Target, the co-chaperone DjlA N-terminal domain-containing protein from Robiginitomaculum sp.: MTNTRADTLIEDYGKFTPMSMNEAGALAHRVFADGAASREEAEILLGACSLFDESDLGWRHVVSQEIQRHVLDDGQMRAGAEDWLIATLASLQTPQSISLDLVQGVMLAADNATAKLGQIGLRSALSCMKAVANDAQALSAQTG

Starting nanobody (both chains are numbered sequentially): EVQLVESGGGLVQAGGSLRLSCVASGILSDLLTLAWYRQPPGNERDWVATIFRKYTKYADSVKGRFTVSRDNAKNTLYLQMNSLEPEDTATYYCWDEKNGIWGQGTLVTVSS

Backbone model:
Amino acid sequence: MTNTRADTLIEDYGKFTPMSMNEAGALAHRVFADGAASREEAEILLGACSLFDESDLGWRHVVSQEIQRHVLDDGQMRAGAEDWLIATLASLQTPQSISLDLVQGVMLAADNATAKLGQIGLRSALSCMKAVANDAQALSAQTG
Amino acid sequence: EVQLVESGGGLVQAGGSLRLSCVASGILSDLLTLAWYRQPPGNERDWVATIFRKYTKYADSVKGRFTVSRDNAKNTLYLQMNSLEPEDTATYYCWDEKNGIWGQGTLVTVSS
């Protein structure tokens, strides 16, 4: 197992978590100063979402930032990147809050994202709203 | 279709050790998150350990005693259990997060 720039980021972030979004973003930019994450590195970052709490806003920011850099070239989705992103989020069972961050960030930044990606964002948003509602109901149900 | 088969369970005295194996019918990848869970008799399944690439996490109750590892060449996930206590008695299951599937389980009984 080779130690990639993605591994460096996971390890360095893990030492100082939680970070502010600005601190986390700056760390990621330093680690990836030589260029955006490769496909392999992007997949490692997405898989590493299993290592950090969904409430860790610094980590969510890093993943969104570096995946945007991977899939976009000057506001344009790279060839095949949209389909790859959709398939990879499902394949790695990326948390819905992180999927929402990614899809929203890409949709805002890309000139040529399609309705397919938008549908994934909608499903993620609905899933996040359902989780919040379930938490509220569980607290109420403790009295019933 | 992916299947998971656990083995290595058995009867062991307190203080003893066991190594559990979970063999996958499909190719294991470093990008997959795999986990061990256990179900004590009459109780719900409890999380034990998670592995993603070289990174591992453990339940507090097993930290320092249990080690999760994987050998992707053999499509196998391992759980090394040391310093076993009677409270570790349970059916142990492996879990493939990607496919949302469980193995059939292997029973570990720790006697006093």

All structures and binding outcomes here come from computation, and none has been measured.

## R53Q and N99L

Would R53Q together with N99L be predicted to help or hurt the interaction with the target? Hurt, and badly.

In the starting design, R53 in the binder's CDR2 forms a salt bridge with the target's D7, hydrogen bonds to the backbone of T2 and rests against M1 and I44. N99, in CDR3, only grazes the target's Q93. The variant cannot be placed on the target with confidence. Glutamine is shorter than arginine and uncharged, so losing the salt bridge is a plausible cause, though N99L may contribute. The starting design remains the running best.

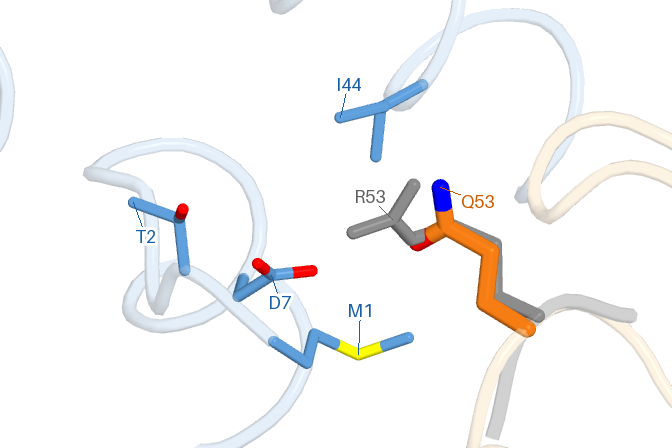
R53Q beside the target's M1, T2, D7 and I44, with the old side chain in gray, the new one in orange and target residues in blue. Each close-up shows one of several predicted models, with close polar atoms joined by dashes; the text goes by what most predictions agree on, which may be fewer bonds.

## F52W

Hypothetically, would F52W make this binder worse or better at binding the target? Worse, the prediction says.

The binder's F52, in CDR2, lies against a largely nonpolar helical patch made of the target's I44, G47, A48 and L51. Small residues like glycine and alanine leave room for a flat ring to come close. With tryptophan, no reliable binding pose emerges, which suggests that its larger ring system fits this space poorly. F52 stays.

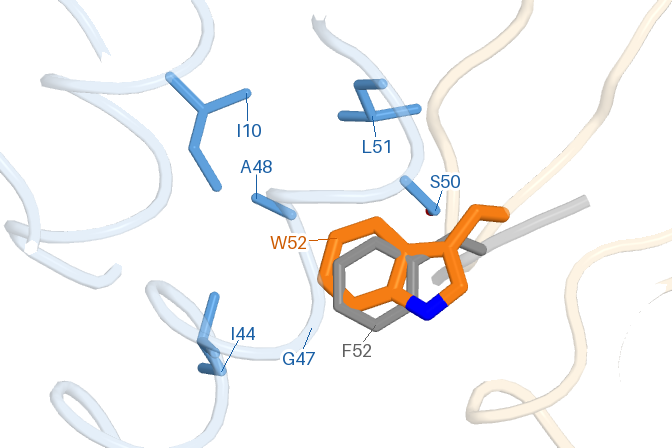
F52W with the target's I10, I44, G47, A48, S50 and L51.

## G100S

Where is the G100S variant predicted to land relative to the running best? About on par.

G100, in the binder's CDR3, just brushes the target's Q93, and serine there makes no lasting contact. Little seems to be lost or gained, and the mutation is not carried forward.

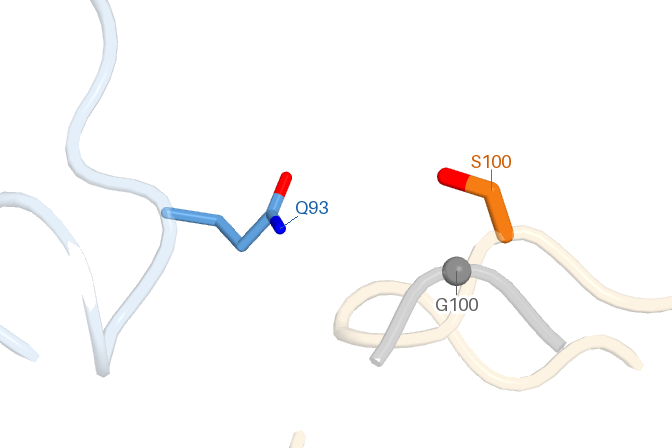
G100S near the target's Q93.

## L32P

Is L32P expected to help or hurt the interaction? Neither, really.

Position 32 lies in the binder's CDR1 and has no consistent contact with the target as either leucine or proline. Proline restricts the backbone, but the loop appears to tolerate that. The running best is unchanged.

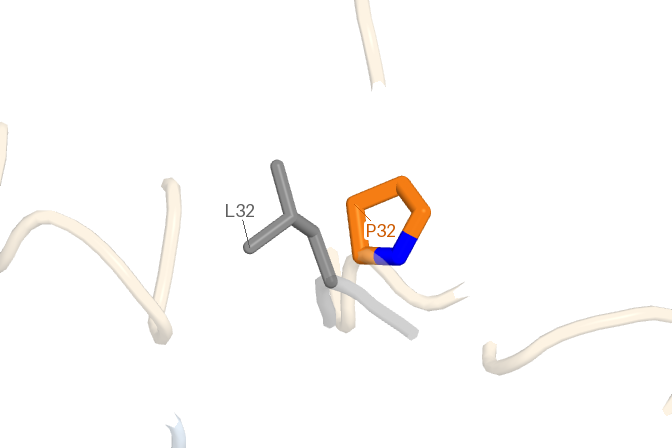
L32P, with no target residue close enough to be drawn.

## G100N

Would G100N make predicted binding worse or better? Better.

Asparagine adds a polar amide to CDR3, yet it touches the target's Q93 only faintly, as glycine does. The contacts do not explain the gain. G100N is carried forward into a new running best.

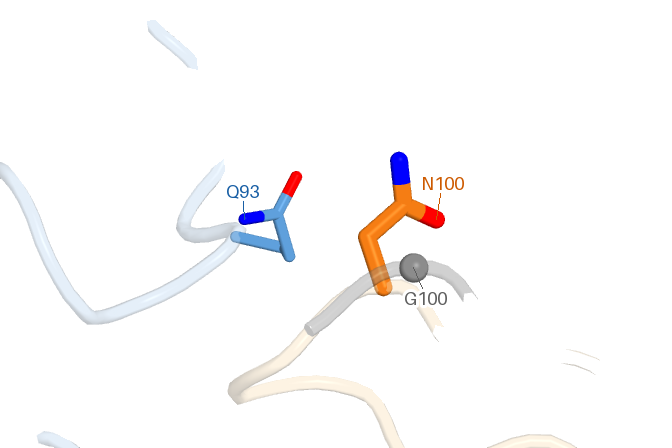
G100N near the target's Q93.

## L32Q and E97S

Where does the variant with L32Q and E97S land against the running best? Above it, by prediction.

Binder position 32 still has no steady contact with the target. In CDR3, E97 only skims the target's S50 and Q93, whereas S97 settles against Q93. Replacing a long, charged side chain with a short, neutral one may let CDR3 sit more closely on this target loop. The visible change is at position 97, but the mutations arrive together and neither can claim the credit. Both join G100N in the running best.

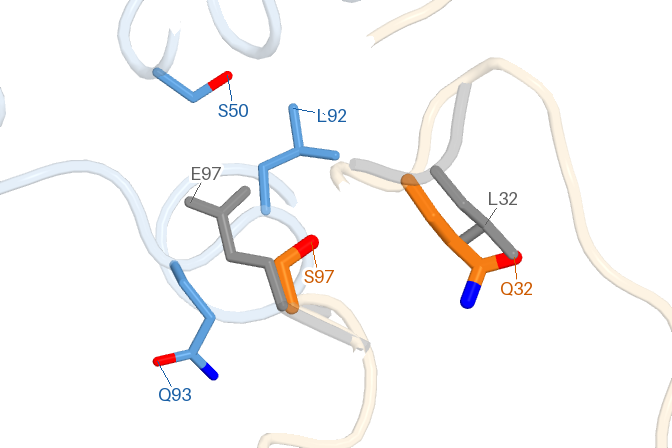
E97S and L32Q, shown with the target's S50, L92 and Q93.

## R53Y

Would R53Y help or hurt the modelled interaction? Hurt, by a wide margin.

In the running best, the binder's R53 lies against the target's M1 and I44 and pairs with D7. Tyrosine offers a broad surface for packing, but it is rigid and has no positive charge for the aspartate. No dependable pose is found. Since this mutation comes alone, it shows that the prediction is sensitive to position 53 itself, and arginine is retained.

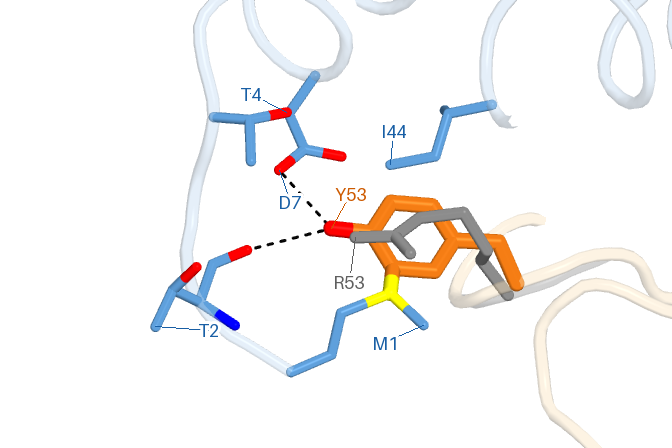
R53Y among the target's M1, T2, T4, D7 and I44.

## R53A and S97I

Hypothetically, would R53A with S97I make the binder worse or better? Far worse, as computed.

Alanine removes most of the binder side chain that reaches the target's M1, I44 and D7. Isoleucine puts a branched, nonpolar group where the binder's serine meets the target's Q93. The variant has no trustworthy pose, so its new contacts cannot be read. Losing arginine could be enough, given R53Y, but the share due to S97I is unknown. Neither mutation is kept.

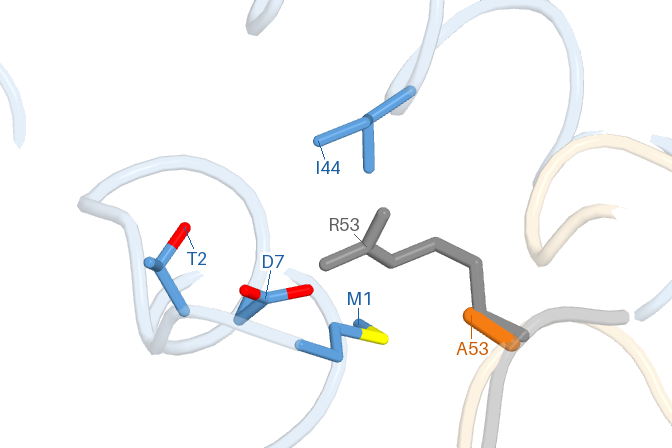
R53A with the target's M1, T2, D7 and I44.

## T33I

Where does the prediction put the T33I variant relative to the running best? Far above it.

T33, in the binder's CDR1, touches the target's S50 and hydrogen bonds to it. Isoleucine gives up that bond but packs against G47, S50 and L92, spanning a helix and a second stretch of the target. Like threonine it branches close to the backbone, but it is larger and wholly nonpolar.

The effects spread. The binder's S97 now hydrogen bonds to the backbone of the target's S91, packs against L92 and makes a backbone hydrogen bond to Q93, while the binder's L31 loses its hold on the target's E43 and I44. A reasonable inference is that the wider nonpolar contact and better-seated CDR3 outweigh these losses. T33I enters the running best.

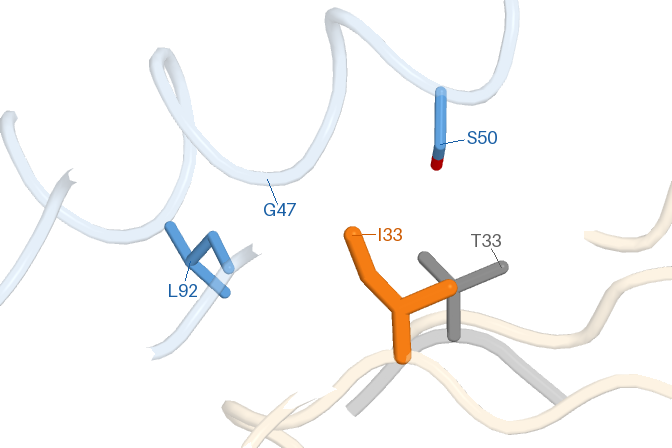
T33I with the target's G47, S50 and L92.

## Y55F and S97E

Would Y55F plus S97E be expected to help or hurt the interaction? Hurt, severely.

Y55, in the binder's CDR2, hydrogen bonds to the target's D7 and E11 and packs against I10, E11 and L51. Phenylalanine keeps the packing and also touches D7, but without a hydroxyl it cannot bond to those carboxylates.

Glutamate at binder position 97 trades serine's contacts with the target's S91, L92 and Q93 for a hydrogen bond to S50. The binder's I33 also leaves the target's L92, its W95 leaves Q93, and its K98 loses a backbone-to-backbone hydrogen bond with S91. The binder's L31 returns to the target's E43 and I44. Either mutation could be costly, and both are dropped.

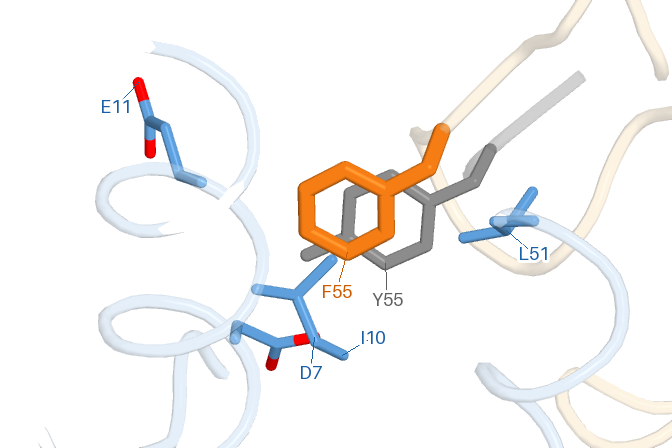
Y55F with the target's D7, I10, E11 and L51.

## R53V

Would R53V make this binder worse or better at binding, as modelled? Worse.

Valine is short and nonpolar, and holds no steady contact with the target. Gone are arginine's salt bridge to the target's D7, its hydrogen bond to the T2 backbone and its packing on M1 and I44. Nearby, the binder's D30 comes away from the target's M1, and its Y55 stops hydrogen bonding to E11. R53 thus seems to steady its neighbors as well as making its own contacts, and it stays.

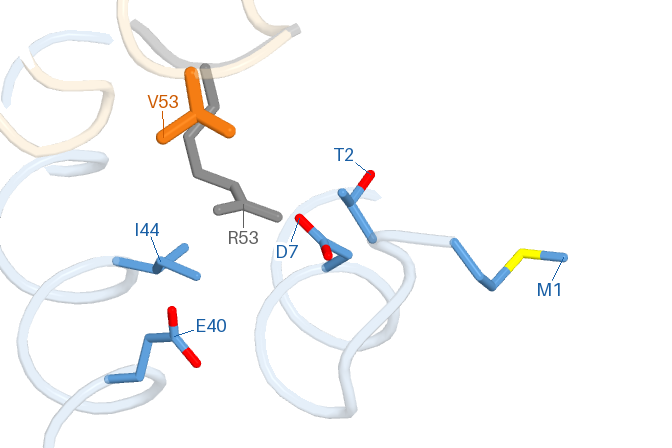
R53V with the target's M1, T2, D7, E40 and I44.

## R53P and N100I

Where is the variant carrying R53P and N100I expected to land? Far below the running best.

Proline cannot supply the charge or reach that the binder's R53 offers to the target's M1, T2, D7 and I44, and it may distort CDR2. Isoleucine replaces the binder's N100, which by now rests against the target's Q93. The model finds no convincing placement for this variant. That fits the other losses of arginine but says little about N100I alone. Neither is adopted.

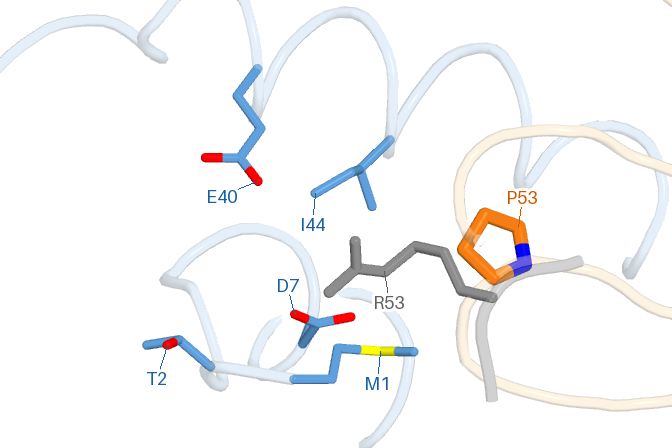
R53P near the target's M1, T2, D7, E40 and I44, with the variant laid onto the earlier design's pose.

## S97K

Does the model expect S97K to help or hurt the interaction? Hurt, and by a lot.

Lysine in the binder's CDR3 keeps the packing and backbone hydrogen bond with the target's Q93, and reaches out to bond with S50. However, it loses serine's hydrogen bond to the S91 backbone and its packing on L92. As in the variant containing S97E, the binder's I33, W95 and K98 lose their respective contacts with the target's L92, Q93 and S91 backbone. Similar disruption with opposite charges suggests that side-chain size is the trouble. S97 is retained.

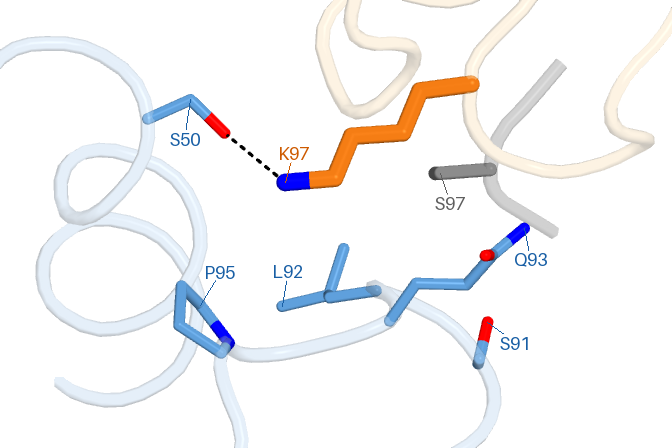
S97K with the target's S50, S91, L92, Q93 and P95.

## I33T and S97L

Hypothetically, would I33T with S97L leave binding worse or better? Much worse, according to the prediction.

Threonine at binder position 33 recovers its hydrogen bond to the target's S50 but gives up G47 and L92. Leucine at 97 touches the target's Q93 without serine's hydrogen bonds or its contact with L92. The binder's W95 and N100 slip off Q93, and its K98 loses the backbone pairing with S91.

In exchange, the binder's L31 regains the target's E43 and I44, and its K57 bonds to the backbone of L51, evidently too little to compensate. Undoing T33I probably accounts for some of the drop, so leucine's share is uncertain. The running best stands.

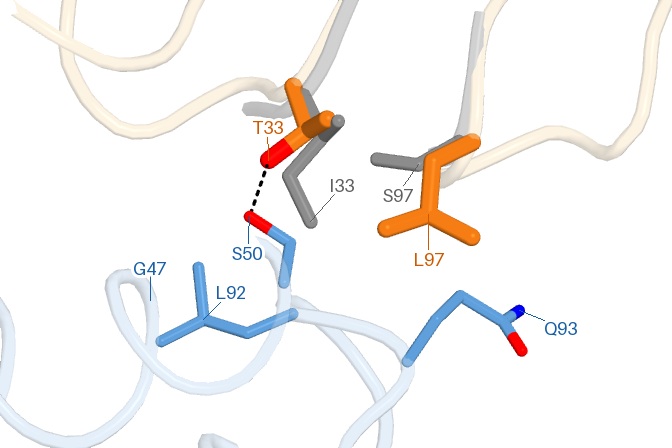
S97L and I33T with the target's G47, S50, L92 and Q93, the old binder being laid onto the new pose.

## R53Y and S97K

Where does the variant combining R53Y and S97K land in the predictions? Far below the running best.

These mutations remove the binder's salt bridge to the target's D7 and the serine that fits against its S91, L92 and Q93. No credible pose results. Each mutation is strongly unfavorable alone, and nothing suggests that one rescues the other. Both are discarded.

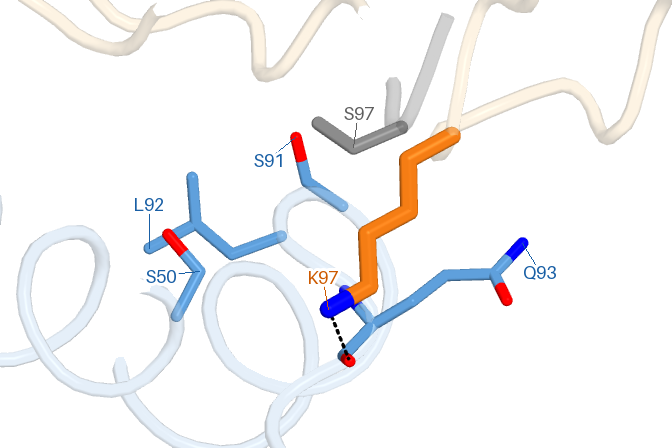
S97K with the target's S50, S91, L92 and Q93.

## S97N

Would S97N be predicted to help or hurt the interaction? Hurt, considerably.

Asparagine at binder position 97 looks well connected: it hydrogen bonds to the backbone of the target's S91 and L92 and keeps the backbone hydrogen bond to Q93. Yet serine's packing against L92 and Q93 disappears, as does the backbone pairing of the binder's K98 with the target's S91. Even this modestly larger polar side chain appears to spoil the close fit, so serine stays.

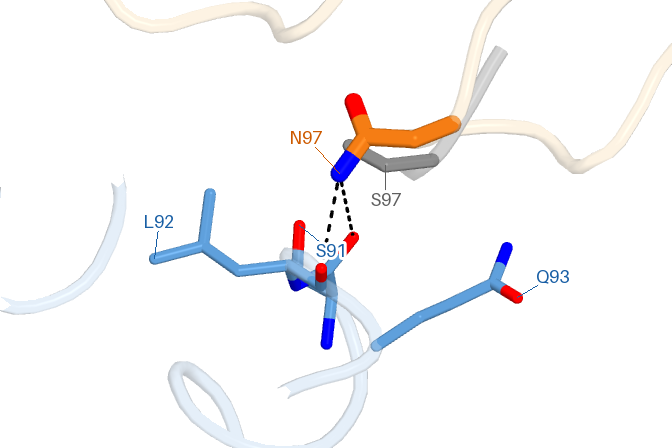
S97N with the target's S91, L92 and Q93.

## What this target wants

The overall best design carries L32Q, T33I, E97S and G100N. It is predicted to bind far better than the starting nanobody, with a confidently modelled interface.

Its sequence is: EVQLVESGGGLVQAGGSLRLSCVASGILSDLQILAWYRQPPGNERDWVATIFRKYTKYADSVKGRFTVSRDNAKNTLYLQMNSLEPEDTATYYCWDSKNNIWGQGTLVTVSS

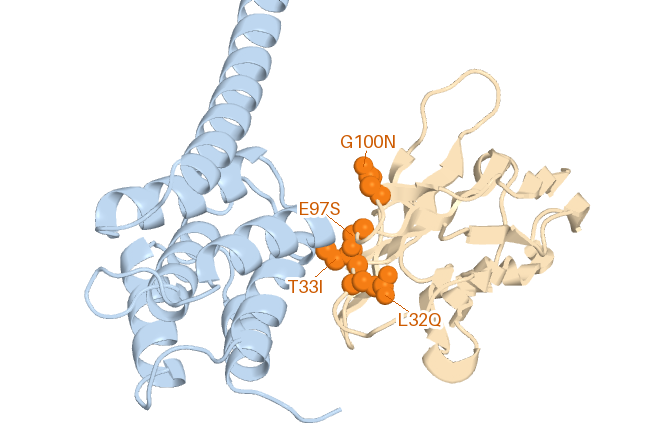
The whole final complex, with the target in pale blue, the binder in pale orange and side chains that differ from the start as orange spheres.

The predictions favor a CDR2 that answers the acidic residues near the target's N-terminus with positive charge and hydrogen bond donors. The binder's R53 pairs with the target's D7, and every variant lacking that arginine fares worse. The binder's K54 pairs with the target's E11 and bonds to N3, while its Y55 bonds to D7 and E11. K54 is untested, and Y55 is changed only alongside another mutation, so the case for these two rests mainly on contacts.

Over the target's helix around G47, the predictions favor nonpolar side chains of fitting size. Binder position 52 does better with phenylalanine than tryptophan. Position 33 does much better with isoleucine, which also reaches the target's L92, than with threonine.

Against the target's S91, L92 and Q93, they favor small, polar serine at binder position 97, with the backbone of K98 close enough to pair with the target's. Asparagine is preferred at binder position 100 for reasons that remain unclear, and position 32 makes no steady contact. The changes they advise against are replacing R53, enlarging F52 or S97, and giving up close packing at positions 33 and 97 for the sake of a hydrogen bond.